# Designing a minibinder against a phage protein

The target was a phage protein with this sequence: MGVLFKKDTITIYNKYYSTKDDIDKYQRTVIKGVNWQGKKHATVSDKGLLLADSTLIFIDKLDNYISPKKFAKLSDPERPNYFTFTQGDKIVKGEVYFEITGVKPYRVADLEQNFDDVIDVKSVSIMDTHMEVEGV

The starting minibinder had this sequence: DLLEKLLKAMRKLRERIVIPANGNYANFYRPTVRNVMKDSGVSDEESEKIREEAVKRIEEEEAQQ

Co-folded model of the target and the binder:
């Protein structure tokens, strides 16, 4: 067990369905005091060695975290006060104020073009005192 | 005592999550209020009054910088 440093900041974009607008939207939350660990790993395939990056993020539990199911049921006024981690969400390393509106130049693709450390959430593990988020 | 405990928790949370510019301070802190008050024995009405005072104090701190 190594020393865990919590000096990083992340910005999470939680994807949700807007019933009012009948479209997927994103809510942005900036979380300070996390640990961002980049990992390199290789996967062997029929075409040879493939290199892929993955990321593991360690986050102390926060009162405003709720489960993906509960997040999906939030009303529009409540949603800005919570965050979650679900497949389809994006995380960017750093304190980022880019809003995803779905209209150029503020689409998801534009986020990925303008920031280097953008990952897709793959999984979350909820532990007793912290959360471990994995993304690629 | 409860008010000061709650203020300490709110100040700590403020260091961890950036409150949205259009966010609602009262709603943002409701989960923290619940956690601080859950074993306190106070009524829901008393808990709401404490939350309102705490939010007011936090907003005043933000305004003073």
């Amino acid at each position: 067990m190594g020393v865990l440093f919590k000096k990083d900041t992340i910005t999470i974009y939680n994807k949700y369905y807007s019933t009012k607008d009948d479209i997927d939207k994103y809510q942005r939350t900036v979380i300070k005091g996390v640990n961002w660990q980049g990992k390199k790993h290789a996967t062997v395939s029929d075409k040879g060695l493939l290199l892929a990056d993955s990321t593991l993020i360690f986050i102390d539990k926060l009162d405003n975290y709720i489960s993906p199911k509960k997040f999906a049921k939030l009303s529009d006024p409540e949603r800005p006060n919570y965050f979650t981690f679900t497949q389809g969400d994006k995380i960017v390393k750093g304190e980022v104020y880019f809003e995803i509106t779905g209209v150029k130049p503020y689409r998801v693709a534009d986020l990925e073009q303008n920031f280097d450390d953008v990952i897709d959430v793959k999984s979350v593990s909820i532990m007793d005192t912290h959360m471990e988020v994995e993304g690629v | 005592d409860l008010l000061e405990k709650l203020l300490k928790a709110m100040r700590k949370l403020r260091e961890r999550i950036v409150i949205p510019a259009n966010g609602n301070y009262a709603n943002f802190y409701r989960p923290t209020v619940r956690n601080v008050m859950k074993d306190s024995g106070v009524s829901d009405e008393e808990s709401e009054k404490i939350r309102e005072e705490a939010v007011k104090r936090i907003e005043e701190e933000e305004a003073q910088q």

Every structure and change in binding described here was predicted by a computational model, not measured.

1. The first variant combined Leu13Ile in the binder's first helix with Thr32Ile and Asn35Asp in its second. Leu13 had grazed the target's Leu62 and Asn64, while Thr32 and Asn35 had hydrogen-bonded to its Asp63. With these substitutions in place, predicted binding fell sharply, and they were dropped. No reliable bound structure emerged. Removing hydrogen-bond donors around Asp63 was a plausible cause, though the three changes were not separated here.

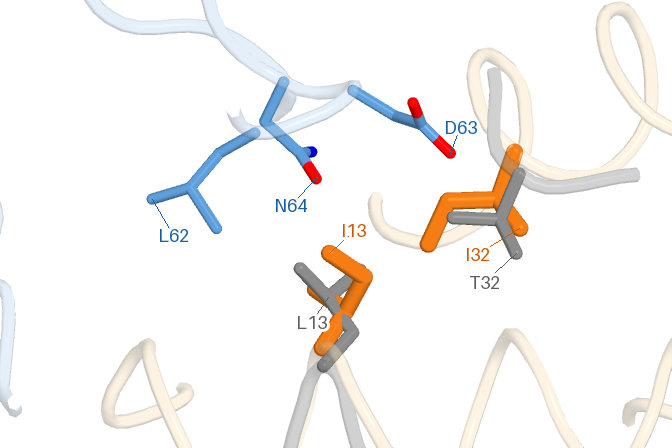
Leu13Ile and Thr32Ile near target Leu62, Asp63 and Asn64, with old side chains in gray, new ones in orange and target residues in blue. The close-ups each come from a single predicted structure, whose polar contacts are dashed; the text follows the consensus of the predictions, so the two can differ.

2. Next came Phe28Glu, in the second helix. Phe28 had rested against the target's Asn64 and Asn81, and its backbone had hydrogen-bonded to Asn64. Looking at Phe28Glu, the computed verdict was strongly unfavorable, so the starting design stayed. The model could not place the binder with confidence, perhaps because a flexible, charged side chain was a poor replacement for the ring's broad packing surface.

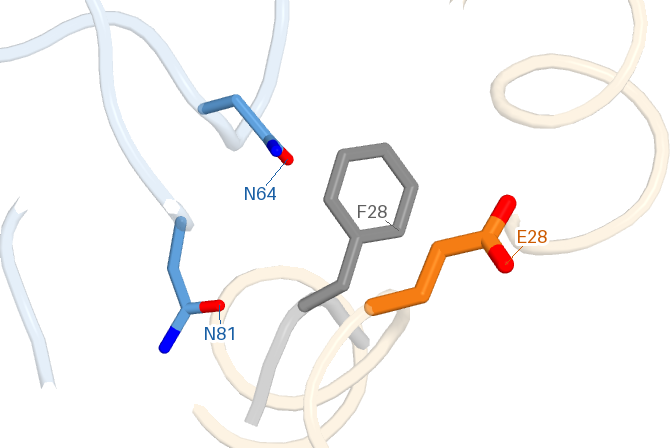
Phe28Glu beside target Asn64 and Asn81.

3. Thr32Tyr replaced the small second-helix residue that had hydrogen-bonded to the target's Asp63. Our model suggested that it severely hindered recognition of the target, and threonine was kept. There was no dependable complex to inspect. Tyrosine also has a hydroxyl, but at the end of a bulky ring it probably could not occupy the same spot.

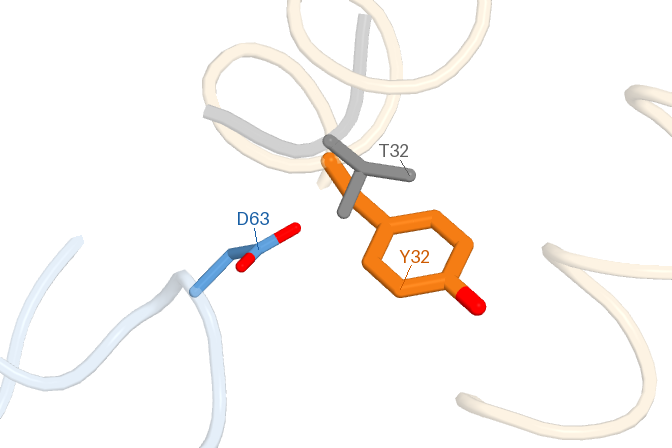
Thr32Tyr beside target Asp63.

4. Val18Thr lay in the binder's loop, where valine had both packed against the target's Val30 and shared a backbone hydrogen bond with it. The short version for Val18Thr: worse predicted binding, with the starting design still ahead. The backbone bond survived, but the packing was lost. The two side chains have similar shapes, so trading a methyl for a polar hydroxyl likely explained the cost.

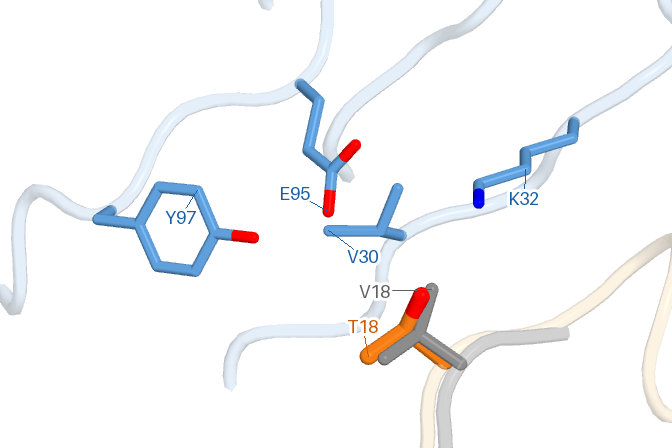
Val18Thr with target Val30, Lys32, Glu95 and Tyr97.

5. This variant joined Ile17Lys and Pro20Asp in the loop with Phe28Tyr. On the target, Ile17 had touched Leu62, Asn64 and Phe83, Pro20 had met Pro80, and Phe28 had lain against Asn64 and Asn81. With all three in place, modelled binding dropped steeply, and none was retained. The binder had no convincing placement. Putting charges against largely nonpolar surfaces may have been responsible, but the tyrosine could also have contributed.

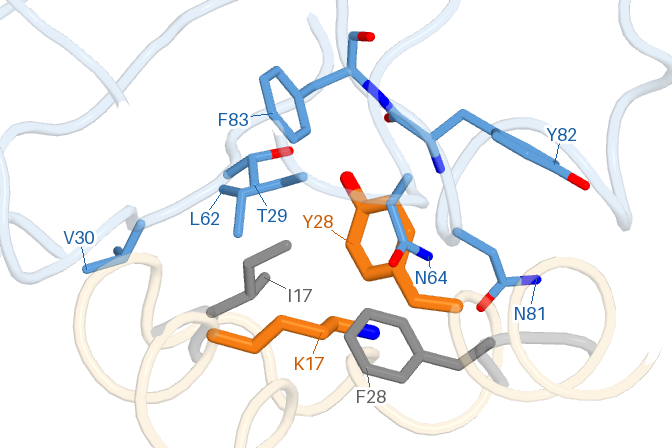
Ile17Lys and Phe28Tyr laid onto the earlier design's pose, near target residues including Leu62, Asn64, Asn81 and Phe83.

6. Asn35Asp was then tried alone, changing a second-helix amide that had hydrogen-bonded to the target's Asp63. The predicted verdict was heavily unfavorable, and asparagine stayed. No trustworthy structure resulted, but the chemistry suggested a reason: a hydrogen-bond donor had become a negative charge facing another negative charge.

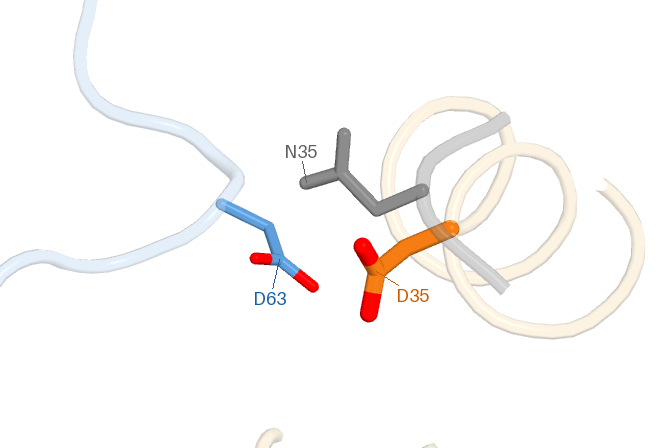
Asn35Asp beside target Asp63.

7. Arg16Ala, Pro20Ala and Phe28Ser came together. Arg16, in the first helix, had paired backbones with the target's Lys32, hydrogen-bonded to the backbone of Lys32 and Gly33, and leaned on Lys32 and Leu62. Pro20 had touched target Pro80, and Phe28 target Asn64 and Asn81. Our model suggested that the trio greatly hindered recognition, so it was discarded. The binding arrangement was uncertain, possibly because three smaller side chains left too little contact surface.

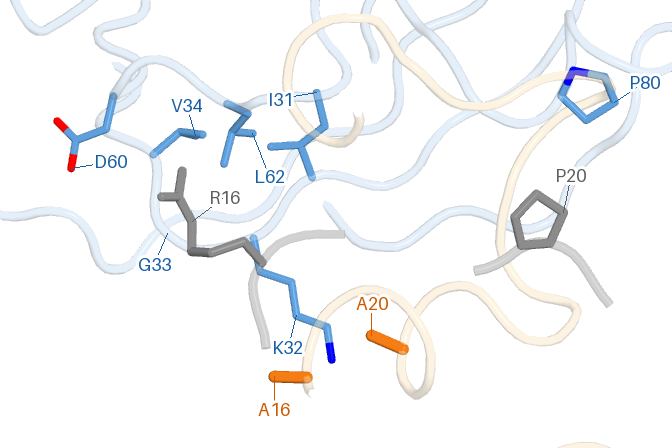
Arg16Ala and Pro20Ala laid onto the earlier design's pose, near target residues including Lys32, Gly33, Leu62 and Pro80.

8. Phe28Thr put a small, branched side chain where the ring had met the target's Asn64 and Asn81. In short, binding was expected to be worse, and Phe28 remained. Threonine kept the backbone hydrogen bond to Asn64 but lost the packing, and the binder shifted. Its Arg30 and Pro31 gained contacts with target Asn81 and Asn64, respectively. Meanwhile, its Arg16 lost side-chain contacts with target Lys32 and Gly33 and approached the similarly charged Lys6. The ring therefore seemed to help position the whole binder.

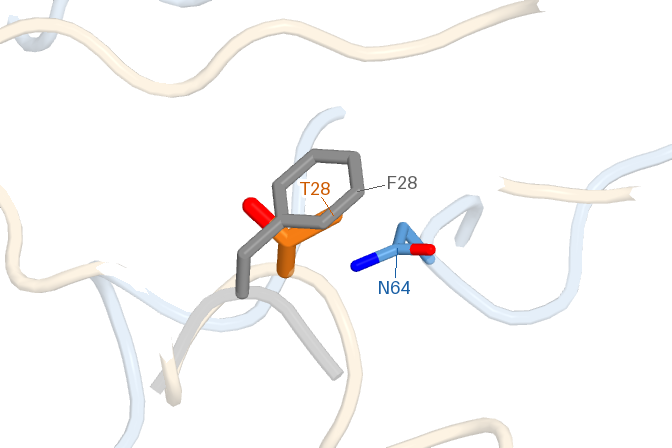
Phe28Thr near target Asn64, with the old binder laid onto the new pose.

9. Arg16Lys kept the positive charge at the position that had engaged the target's Lys32, Gly33 and Leu62. With lysine in place, predicted binding stayed about level, leaving the starting design as the best design so far. Lysine preserved the backbone pairing and the Leu62 contact, but lost arginine's other hydrogen bonds and its packing against Lys32. It also sat near target Lys6. A salt bridge with target Asp60 may have offset those costs.

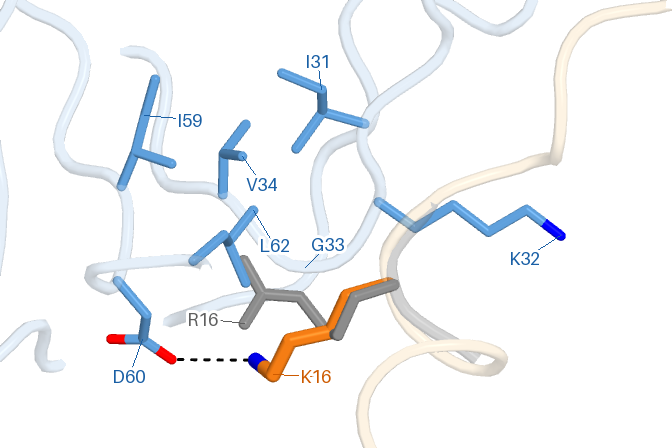
Arg16Lys among target residues including Lys32, Gly33, Asp60 and Leu62.

10. Asn24Ala in the loop was combined with Phe28Trp and Asn35Lys. On the target, Asn24 had brushed Asn81, Phe28 had contacted Asn64 and Asn81, and Asn35 had bonded to Asp63. For this combination, the computed verdict was unfavorable, and it was set aside. Lys35 formed a salt bridge with Asp63, while Ala24 made no lasting contact. Trp28 kept its backbone bond and Asn81 contact but no longer packed against Asn64, and binder Ile17 lost target Phe83. The lost packing may have outweighed the new charge pair.

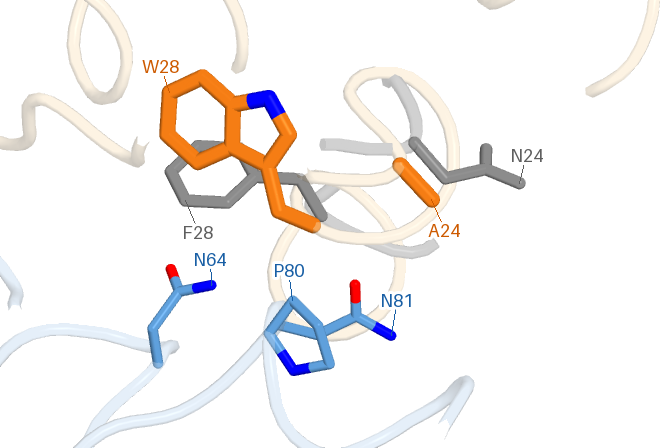
Phe28Trp and Asn24Ala with target Asn64, Pro80 and Asn81.

11. The next variant carried Leu13Met, Ile17Met and Val18Thr. Leu13 had only skimmed the target's Leu62 and Asn64, Ile17 had packed against both and against target Phe83, and Val18 had paired with target Val30. Our model suggested that the set enhanced recognition, and it became the best design so far. Met13 now settled against Leu62 and Asn64. Met17 left Leu62 but spanned target Thr29, Ile31, Asn64, Asn81, Tyr82 and Phe83, while Thr18 kept just the backbone bond. Elsewhere, binder Thr32 gained packing against target Asp63, and Arg16 stopped packing against target Lys32 and neared Lys6. Since Val18Thr alone had been unfavorable, the gain probably came from one or both flexible methionines fitting the surface more closely.

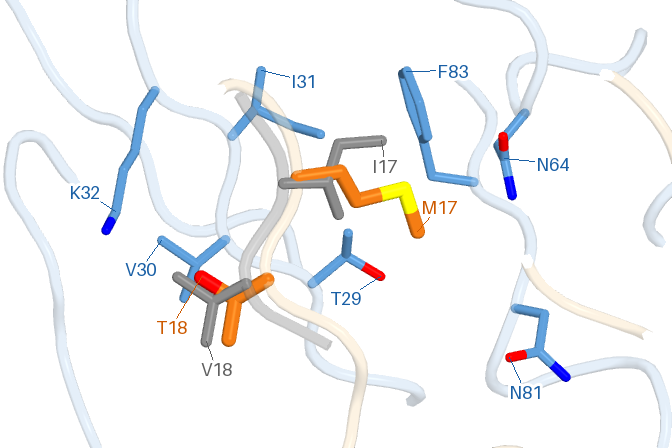
Ile17Met and Val18Thr with target Thr29, Val30, Ile31, Lys32, Asn64, Asn81 and Phe83.

12. On that new background, Met13Phe replaced the first-helix methionine lying against the target's Leu62 and Asn64. The short version for Met13Phe: much worse predicted binding, so methionine stayed. The ring kept both contacts and added target Asp63, and binder Met17 gained Leu62. However, Arg16 lost its hydrogen bond and packing with target Gly33, while also moving away from Lys6. The rigid ring may have disturbed its neighbor, although the contacts did not fully explain so large a loss.

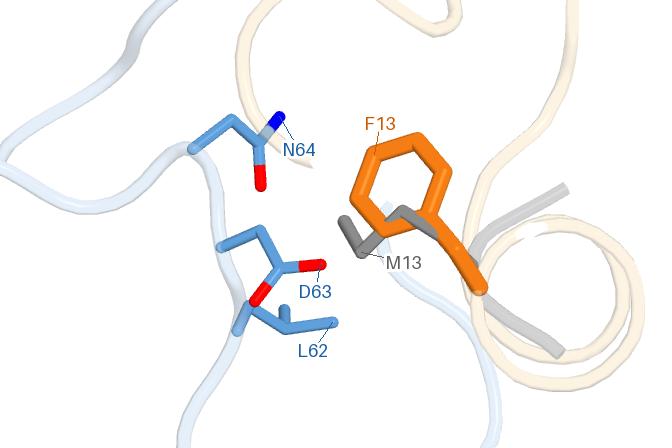
Met13Phe beside target Leu62, Asp63 and Asn64.

13. Asn27Gln lengthened a second-helix side chain that had made only glancing contact with the target's Asn81. Looking at Asn27Gln, the predicted verdict was strongly favorable, and it joined the three earlier substitutions in the best design so far. Glutamine only brushed target Pro77 and Asn81, and binder Arg16 was no longer close to target Lys6. Reduced repulsion may have helped, but these small changes left the size of the gain unexplained.

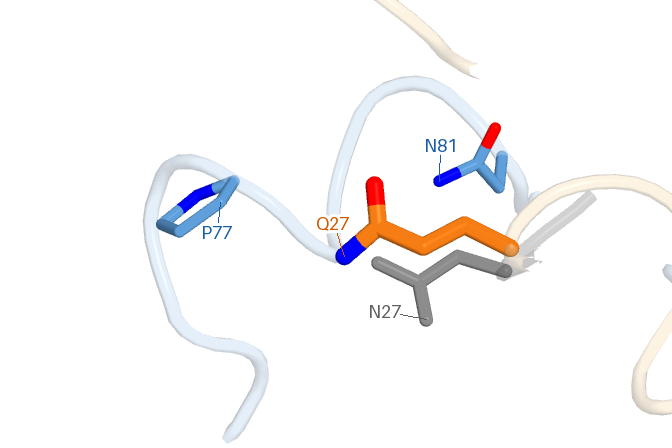
Asn27Gln beside target Pro77 and Asn81.

14. Arg16His, Gln27Lys and Asn35Pro followed. By now, Arg16 had a salt bridge with target Asp60 alongside its contacts with Lys32, Gly33 and Leu62. Gln27 had grazed target Pro77 and Asn81, and Asn35 had bonded to target Asp63. With these substitutions in place, computed binding fell a long way, and all were dropped. No credible complex was found. Proline could have disrupted the helix as well as removing a donor, and the shorter, mostly neutral histidine was unlikely to sustain the salt bridge.

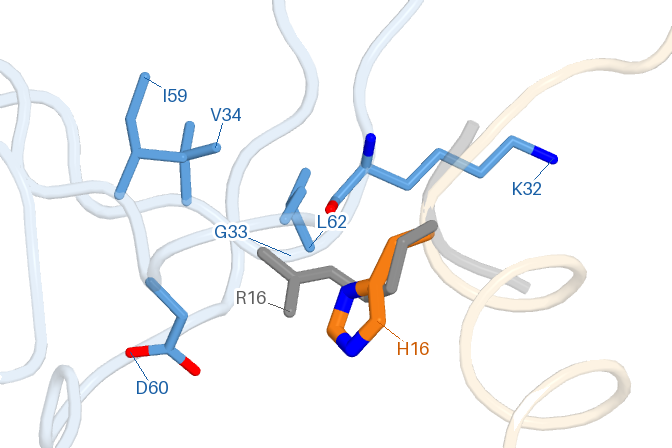
Arg16His laid onto the earlier design's pose, near target residues including Lys32, Gly33, Asp60 and Leu62.

15. Gln27Tyr placed a ring where glutamine had lightly touched the target's Pro77 and Asn81. Our model suggested that it hindered recognition, so Gln27 was retained. Yet tyrosine packed against target Pro77, Glu78 and Asn81, and binder Pro20 also gained contact with Asn81. The contacts offered no explanation, and showed that touching more of the target need not improve a prediction.

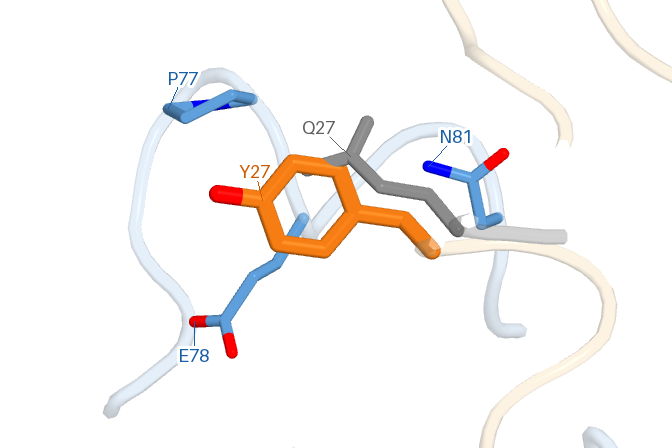
Gln27Tyr with target Pro77, Glu78 and Asn81.

16. Asn35Gln added one methylene to the side chain that had hydrogen-bonded to the target's Asp63. In short, far worse binding was predicted, and asparagine stayed. Glutamine lost that bond and scarcely touched Asp63. Binder Gln27 gained a hydrogen bond to target Asn81, but Arg16 lost its contacts with target Gly33 and its salt bridge with Asp60. The site apparently needed asparagine's reach as well as its amide.

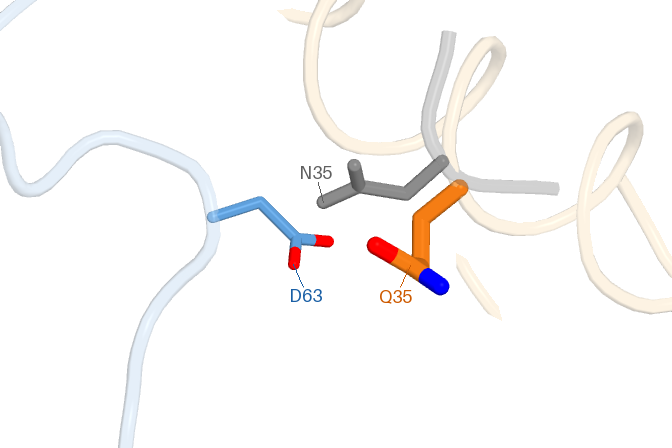
Asn35Gln beside target Asp63.

The best design overall carried Leu13Met, Ile17Met, Val18Thr and Asn27Gln. It had a confidently modelled interface and was predicted to bind far better than the starting design.

Its sequence was: DLLEKLLKAMRKMRERMTIPANGNYAQFYRPTVRNVMKDSGVSDEESEKIREEAVKRIEEEEAQQ

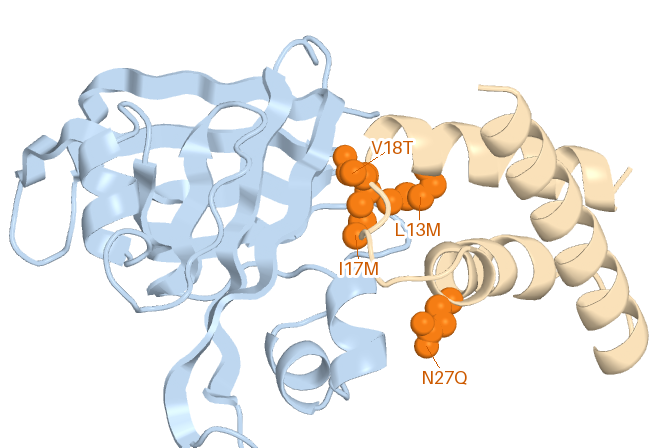
The whole final complex, with the target in pale blue, the binder in pale orange and side chains that differ from the start as orange spheres.

What did this target want from a binder? The predictions favored flexible, nonpolar methionines at binder positions 13 and 17, tested together, covering the target's surface around Ile31, Leu62, Asn64 and Phe83. Position 16 suited a long, positive side chain near target Asp60, with arginine and lysine about equal in the starting design. Positions 16 and 18 paired their backbones with target Lys32 and Val30. Although Thr18 was carried forward, valine did better in the only direct comparison. Binder Pro20 and Pro31 supplied further packing, against target Pro80 and around Tyr82, but neither was tested alone.

In the second helix, the predictions favored glutamine at 27, phenylalanine at 28, and the short donors Thr32 and Asn35 facing target Asp63. They argued against acidic residues at 28 or 35, a small side chain at 28, the longer amide at 35, and the aromatic rings tried at 13, 27 and 32, even where a ring added contacts.